# Nanobody design against an LpdD-like chaperone-like domain

The target is a bacterial LpdD-like chaperone-like domain-containing protein.

Target sequence: MKRFPIKISKGRFKIEGLVQEIGQDILVSIWGGTHPHIGAVGIAIPRPSLRNPKKWSATSSNFTFVGHKEDTLVKNISEKLAAQLKRNVVVTAGVHWDGMTSREIKTIRNLAQKISDQILKKILLPHR

Starting nanobody, numbered sequentially rather than by an antibody scheme: QVKLQESGGGLVQPGGSLRLSCASSVPISIIDTMGWYRQAPGKQRELVAGITDDGITKYADSVKGRFTISRDDAKNTVFLQMNSLTTEDTAVYYCNAQFKKDGENFVYWGQGTQVTVSS

Structure prediction before any mutation:
């Protein structure tokens, strides 16, 4: 059984999480900001890519709790992890910072990319 | 394991161009630095070009302005575009991947691809 924390920050934006391997499935919980919560859930399954069957993609479904906007975050993370790991993935995310500009929203999306890479590095790269 | 597979080598005339590819078995976005090294017969392996995960590049003086390293994260591939080739570029070209994990440094090499520049 594998279970490990993740953490990434840029400026005032600090995102933490927990990754759990449950058999072949991956469960990821992500939170950040002043009041940790769950704003959305993304569920992704791997599939062969339609453009190139030798490559893998993912199909996802997302649910966003009323008043929350993390749907893009959970979609992007769940799809990337499912495609790269070839495993079913569930991602929850709850991030909130007051007064975010359009530039800062882009920063959060880039942090989501980096979180996915941190998870992939932990799972895919060699251990001692 | 991280596995690296080079392709695109071959025979080319002086002044010609080649594009080398290095495909990775893992996403290249999780590797800290990828690069190309070369080794001519009887010489030491030398750095040709490198690229970090955030896109910073470095080139050997002998290839600067003629070679371009690039990456395509969607294809898990790093490229070396080689223009204005001379016979002194003849060598085996090796793909290299480096990353730090849990306080340890890891270095992986491909098998190499031969580039021969001759009339």

All structures and binding effects here are computed predictions, not measurements.

## The binder's loops and the target's tail

What verdict would you give V26Y/F99I/E104V for predicted binding? In the starting binder, V26 in CDR1 touches target L125. In CDR3, F99 rests against target L125 and P126, and E104 forms a salt bridge with target R128.

Strongly unfavourable: predicted binding drops sharply, and the variant cannot be placed reliably. Losing an aromatic ring and a charge pair while enlarging position 26 may be too much, but no replacement can be singled out.

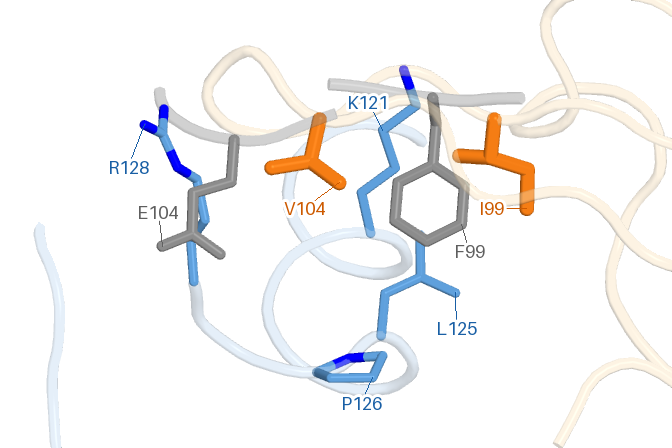
F99I and E104V near target L125, P126 and R128, with old side chains gray, new ones orange and target residues blue. These views use one predicted model apiece and draw its polar contacts as dashes; the discussion ignores those that don't recur across predictions.

Can V26L/F99Y/K101L/D102E out-bind the parent, the best design so far, in the model? V26 and F99 both touch target L125. In CDR3, K101 hydrogen-bonds to target H127 and the backbone of K122, L125 and P126, while D102 pairs with target K122.

Yes, it is predicted to, and it becomes the parent. L26 reaches target P126, and Y99 adds a hydrogen bond to that proline's backbone. L101 lies against target K121, K122 and H127, and E102 keeps the salt bridge. Binder V2 gains P126, though CDR1 loses target Q84 and D117. Broader nonpolar contact may explain the shared gain.

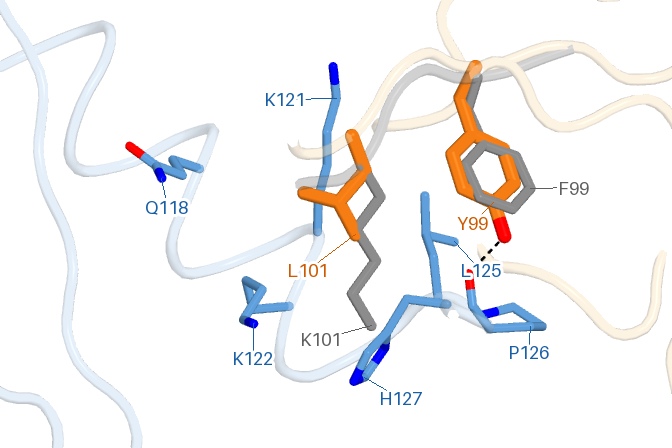
K101L and F99Y near target K121, K122, L125, P126 and H127, with the old binder overlaid on the new pose.

Suppose Y99V is introduced: what happens to predicted binding? Y99 covers target L125 and hydrogen-bonds to the backbone of P126.

Probably little change at all, and the parent stays. The pose shifts, V99 meets target K121 and L125, and CDR1 trades some contacts for others. A smaller nonpolar group apparently can stand in for the ring and its hydrogen bond.

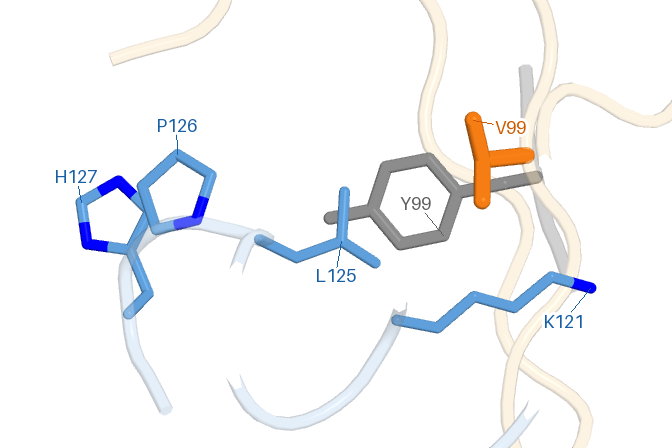
Y99V with target K121, L125, P126 and H127.

Is the predicted effect of Y99L/E102R/E104Q/F106L on affinity positive, negative or null? All four sit in CDR3: Y99 meets target L125 and P126, E102 pairs with K122, E104 grazes R128, and F106 leans on H127.

Strongly negative, with no dependable pose predicted. Arginine at 102 would face the target's positive K122, making repulsion a plausible but unisolated cause.

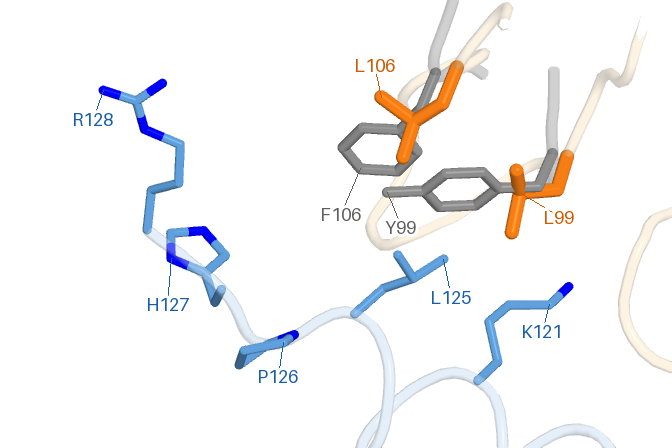
Y99L and F106L near target L125, P126, H127 and R128.

How would you judge L26V/T52D/L101K for predicted binding? L26 touches target L125 and P126, T52 in CDR2 has no lasting contact, and L101 lies against target K121, K122 and H127.

Unfavourable; predicted binding goes down. V26 keeps only target L125, while K101 touches H127 and hydrogen-bonds to the backbone of K122 and L125. CDR1 regains target Q84 and D117, but binder V2 and Y99 no longer rest on P126. The recovered polar contacts seem not to repay the lost nonpolar ones.

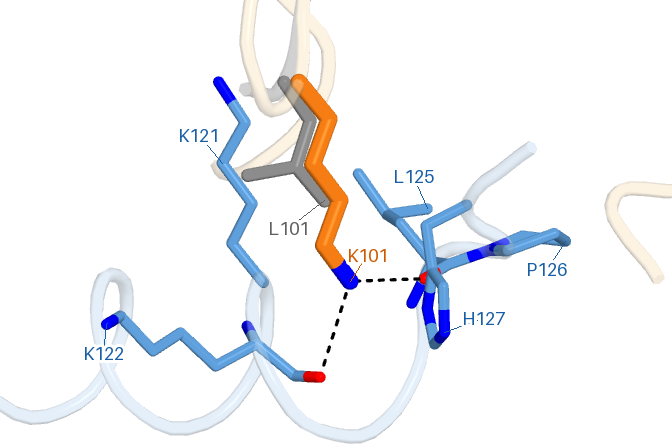
L101K near target K121, K122, L125 and H127, with the old binder overlaid on the new pose.

Is Y99F/L101K/E102D expected to out-bind the parent? It restores the starting residues where Y99 bonds to target P126, L101 touches K121, K122 and H127, and E102 pairs with K122.

No, it falls short in the prediction. F99 lacks the hydrogen bond, K101 bonds to the target backbone, and D102 hardly reaches target K122. The pose shifts, and L26 leaves target L125 and P126. Since this variant is the starting design plus V26L, that replacement alone does not account for the second round's gain.

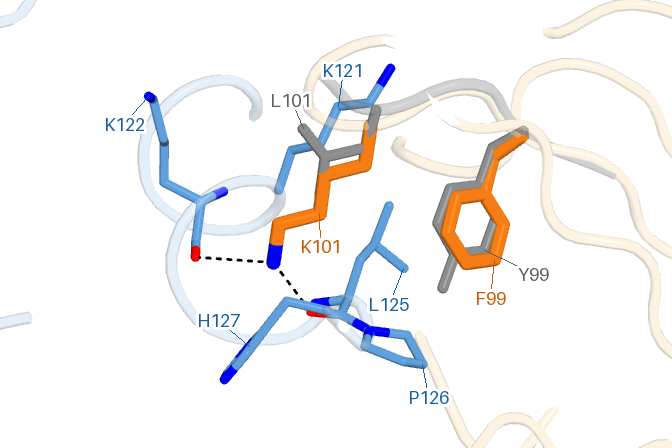
L101K and Y99F near target K122, L125 and P126, with the old binder overlaid on the new pose.

## CDR1 and CDR3 along the target's last helix

If D32Y/L101V/Y108F is introduced, how does predicted binding respond? D32 in CDR1 forms a salt bridge with target K121, L101 touches K121, K122 and H127, and Y108 in CDR3 rests on target P126.

It would probably weaken greatly, and no trustworthy pose emerges. Removing the acid and shortening the leucine may strip target K121 of both partners, though the three effects cannot be separated.

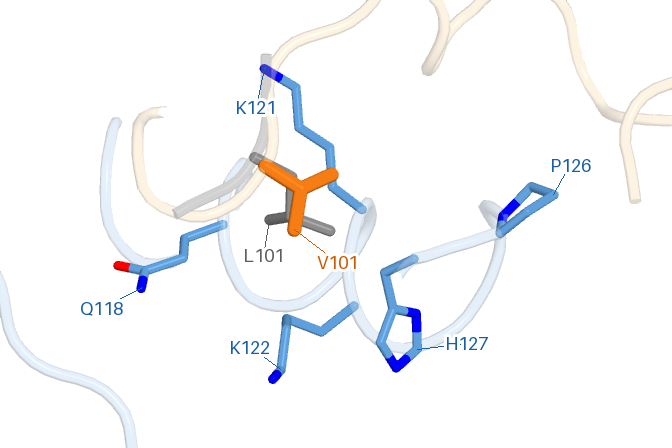
L101V near target K121, K122 and H127, with the variant overlaid on the parent's pose.

Does I30R/D32S/E104P have a positive, negative or null effect on computed affinity? I30 in CDR1 sits against target L120, L124 and L125, D32 pairs with K121, and E104 only brushes R128.

Strongly negative; the model finds no convincing arrangement. Arginine would put a charge among three leucines, serine cannot form the salt bridge, and proline may distort CDR3. Any of these could contribute.

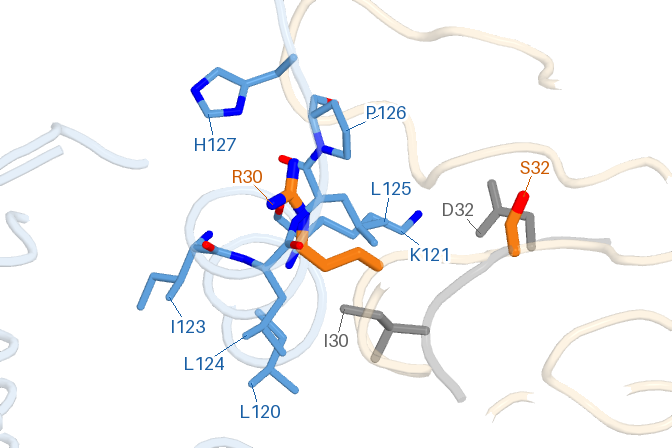
I30R and D32S near target L120, K121, L124 and L125, with the variant overlaid on the parent's pose.

What is your verdict on P27R/S29N/I30L/Y99R for modelled binding? In CDR1, P27 touches target L124 and L125, S29 grazes Q84, and I30 meets the three leucines. Y99 covers target L125 and P126.

Very unfavourable; predicted binding falls steeply and the placement is uncertain. Two arginines probably suit this oily patch poorly, especially with target lysines nearby. The milder S29N and I30L cannot be judged separately.

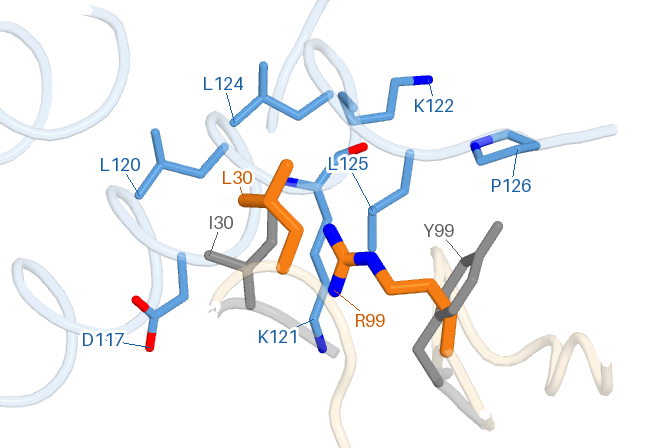
Y99R and I30L near target L120, K121, L124 and L125, with the variant overlaid on the parent's pose.

## CDR3 around target K121 and K122

Can K100E out-bind the parent in the prediction? K100 in CDR3 makes a backbone hydrogen bond with target K121.

Yes, it can, and K100E is carried forward. E100 keeps that bond, and binder E102 gains a backbone hydrogen bond with target Q118. No new salt bridge appears, so the likely benefit is general: a negative charge replaces a positive one near the target's lysines.

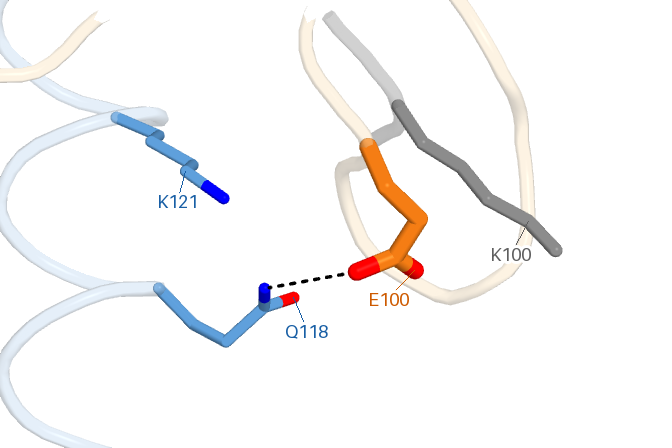
K100E with target Q118 and K121.

Suppose this parent receives L101K alone: what is expected of its binding? L101 now nestles among target Q118, K121, K122 and H127.

It is predicted to weaken greatly, leaving no reliable pose. Leucine probably fits against the hydrocarbon stems of the target's lysines, whereas lysine brings a like charge. This may also explain part of the losses in the earlier rounds containing L101K.

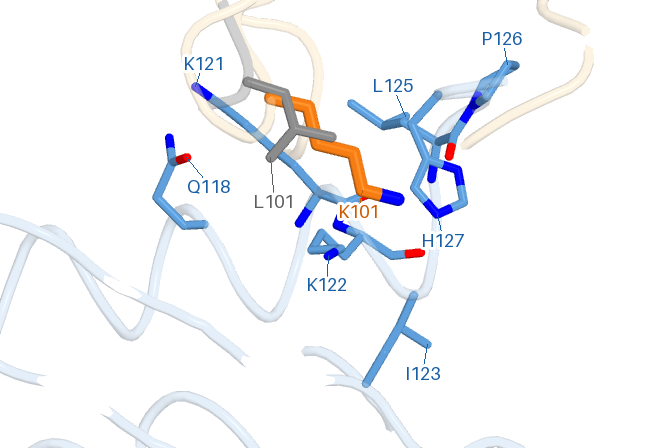
L101K near target Q118, K121, K122 and H127, with the variant overlaid on the parent's pose.

Is the predicted effect of L101Q on affinity positive, negative or null? It puts an uncharged polar group in the same spot among target Q118, K121, K122 and H127.

Negative, though less so than with lysine. Q101 touches target H127 and hydrogen-bonds to the backbone of L125, but gives up leucine's other contacts. Binder V2 and L26 also lose target P126. Avoiding positive charge seems insufficient; the site appears to prefer a nonpolar side chain.

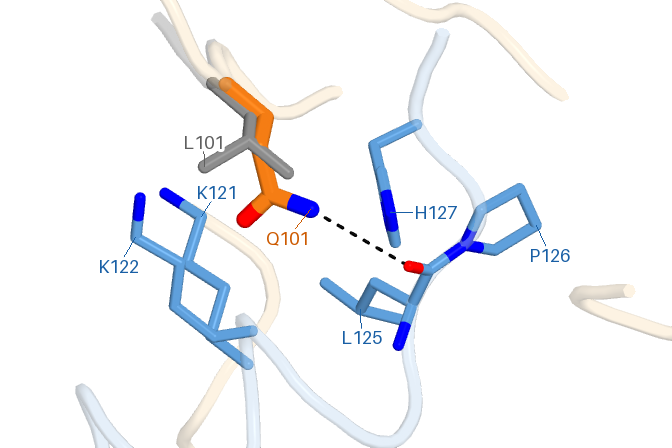
L101Q near target K121, K122, L125 and H127, with the old binder overlaid on the new pose.

## Around target Q84, Q118 and P126

How would you rate S29F for predicted binding? S29 in CDR1 makes only glancing contact with target Q84.

Favourable; predicted binding goes up, and this becomes the parent. F29 lies against target Q84 and L124, while binder I30 trades L124 for D117 and K121. The ring probably covers surface that serine is too small to reach.

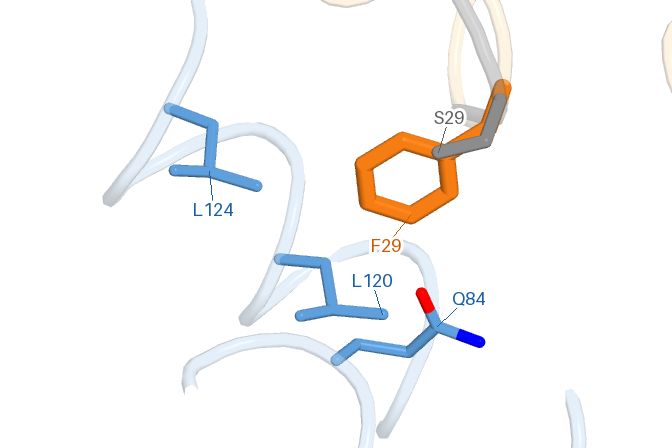
S29F with target Q84, L120 and L124.

Can the E102D variant beat the parent's computed binding? E102 rests against target K122, forms a salt bridge with it, and makes a backbone hydrogen bond with Q118.

No, it ties in the prediction, and the parent stays. D102 keeps only the salt bridge, suggesting that glutamate's other contacts add little here.

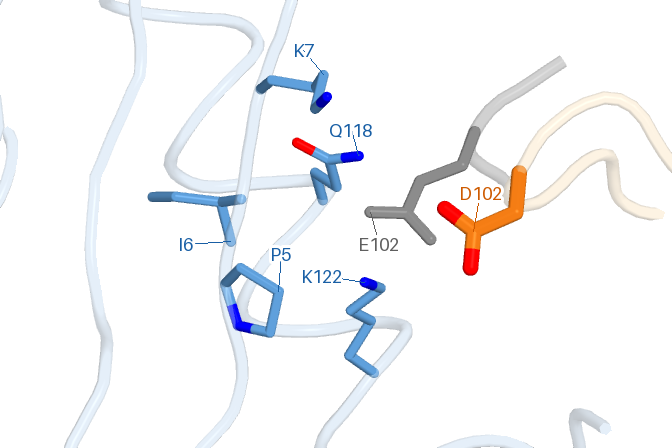
E102D with target I6, K7, Q118 and K122.

What would happen to predicted binding if D54E/E102Q/F106Y were introduced? D54 in CDR2 makes no persistent contact, E102 engages target Q118 and K122, and F106 leans on target H127.

It would likely improve, and all three replacements are carried forward. Q102 gives up the salt bridge but touches target I6 and hydrogen-bonds to Q118 and the backbone of K7. Y106 meets target H127 and R128, bonding to the latter's backbone. E54 still has no lasting contact. The new CDR3 hydrogen bonds are the likeliest explanation, though no replacement is tested alone.

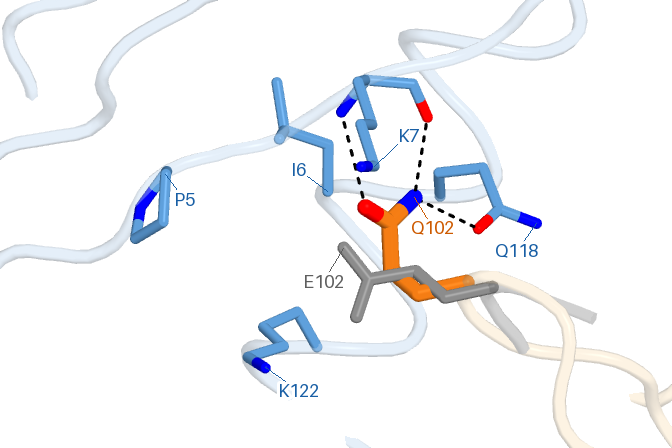
E102Q with target I6, K7, Q118 and K122.

Would you expect Y99S to raise affinity, lower it or leave it unchanged? Y99 rests on target L125 and hydrogen-bonds to the backbone of P126.

Predicted affinity falls sharply. S99 scarcely reaches target K121 and L125, and binder P27 and I31 also lose L125. Since valine was tolerated in an earlier parent, this position probably needs some nonpolar bulk more than it needs a hydroxyl.

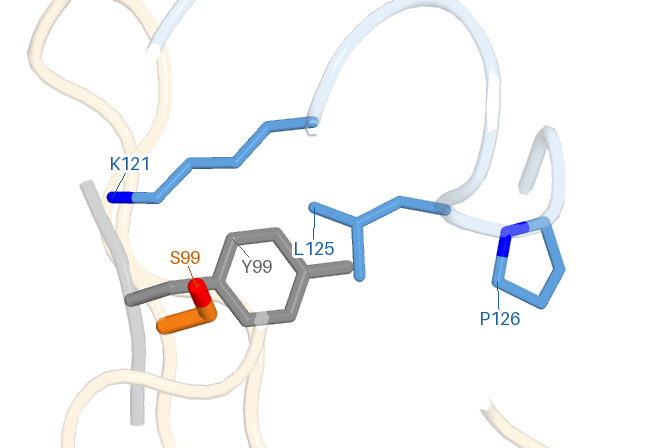
Y99S with target K121, L125 and P126.

What verdict does Y108F earn for predicted binding? Y108, at the end of CDR3, sits against target P126.

Neutral; predicted binding is flat, and the parent stays. F108 keeps the contact, so the ring apparently suffices without its hydroxyl.

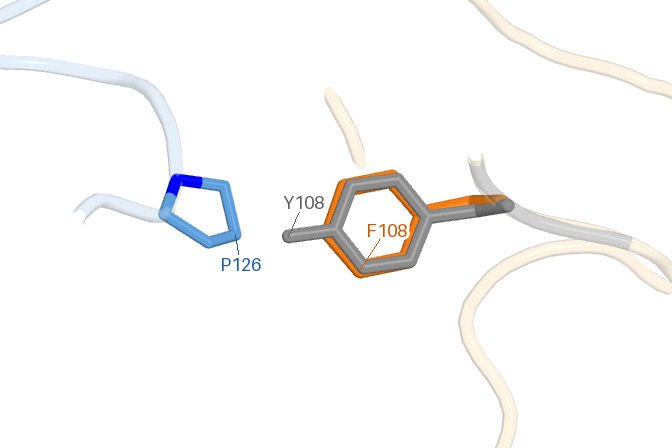
Y108F with target P126.

## The whole interface

The best design carries V26L/S29F/D54E/F99Y/K100E/K101L/D102Q/F106Y. It is predicted to bind far better than the start, with a confidently modelled interface.

Final sequence: QVKLQESGGGLVQPGGSLRLSCASSLPIFIIDTMGWYRQAPGKQRELVAGITDEGITKYADSVKGRFTISRDDAKNTVFLQMNSLTTEDTAVYYCNAQYELQGENYVYWGQGTQVTVSS

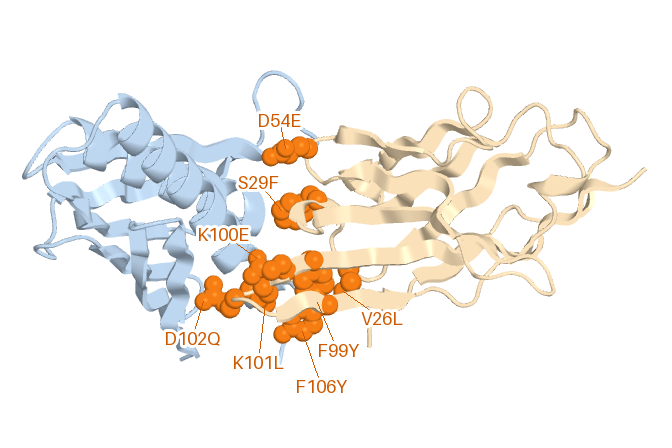
The final complex, with the target pale blue, the binder pale orange and side chains that differ from the start as orange spheres.

The predictions favor nonpolar cover for the target's L120, L124, L125 and P126, supplied by binder V2, L26, P27, F29, I30, I31, Y99 and Y108. Phenylalanine outdoes serine at 29, tyrosine or valine serves at 99, and either tyrosine or phenylalanine works at 108.

Beside target K121 and K122, they favor leucine at binder 101 and glutamate over lysine at 100. The salt bridge from binder D32 to target K121 looks worth keeping, although it is never tested alone. Position 102 accepts either acid, while glutamine there and tyrosine at 106 add hydrogen bonds as part of a combined gain.

The clearest things to avoid are serine at 99 and lysine or glutamine at 101. On weaker evidence from combined replacements, the predictions also discourage arginine facing the target's leucine patch or its lysines.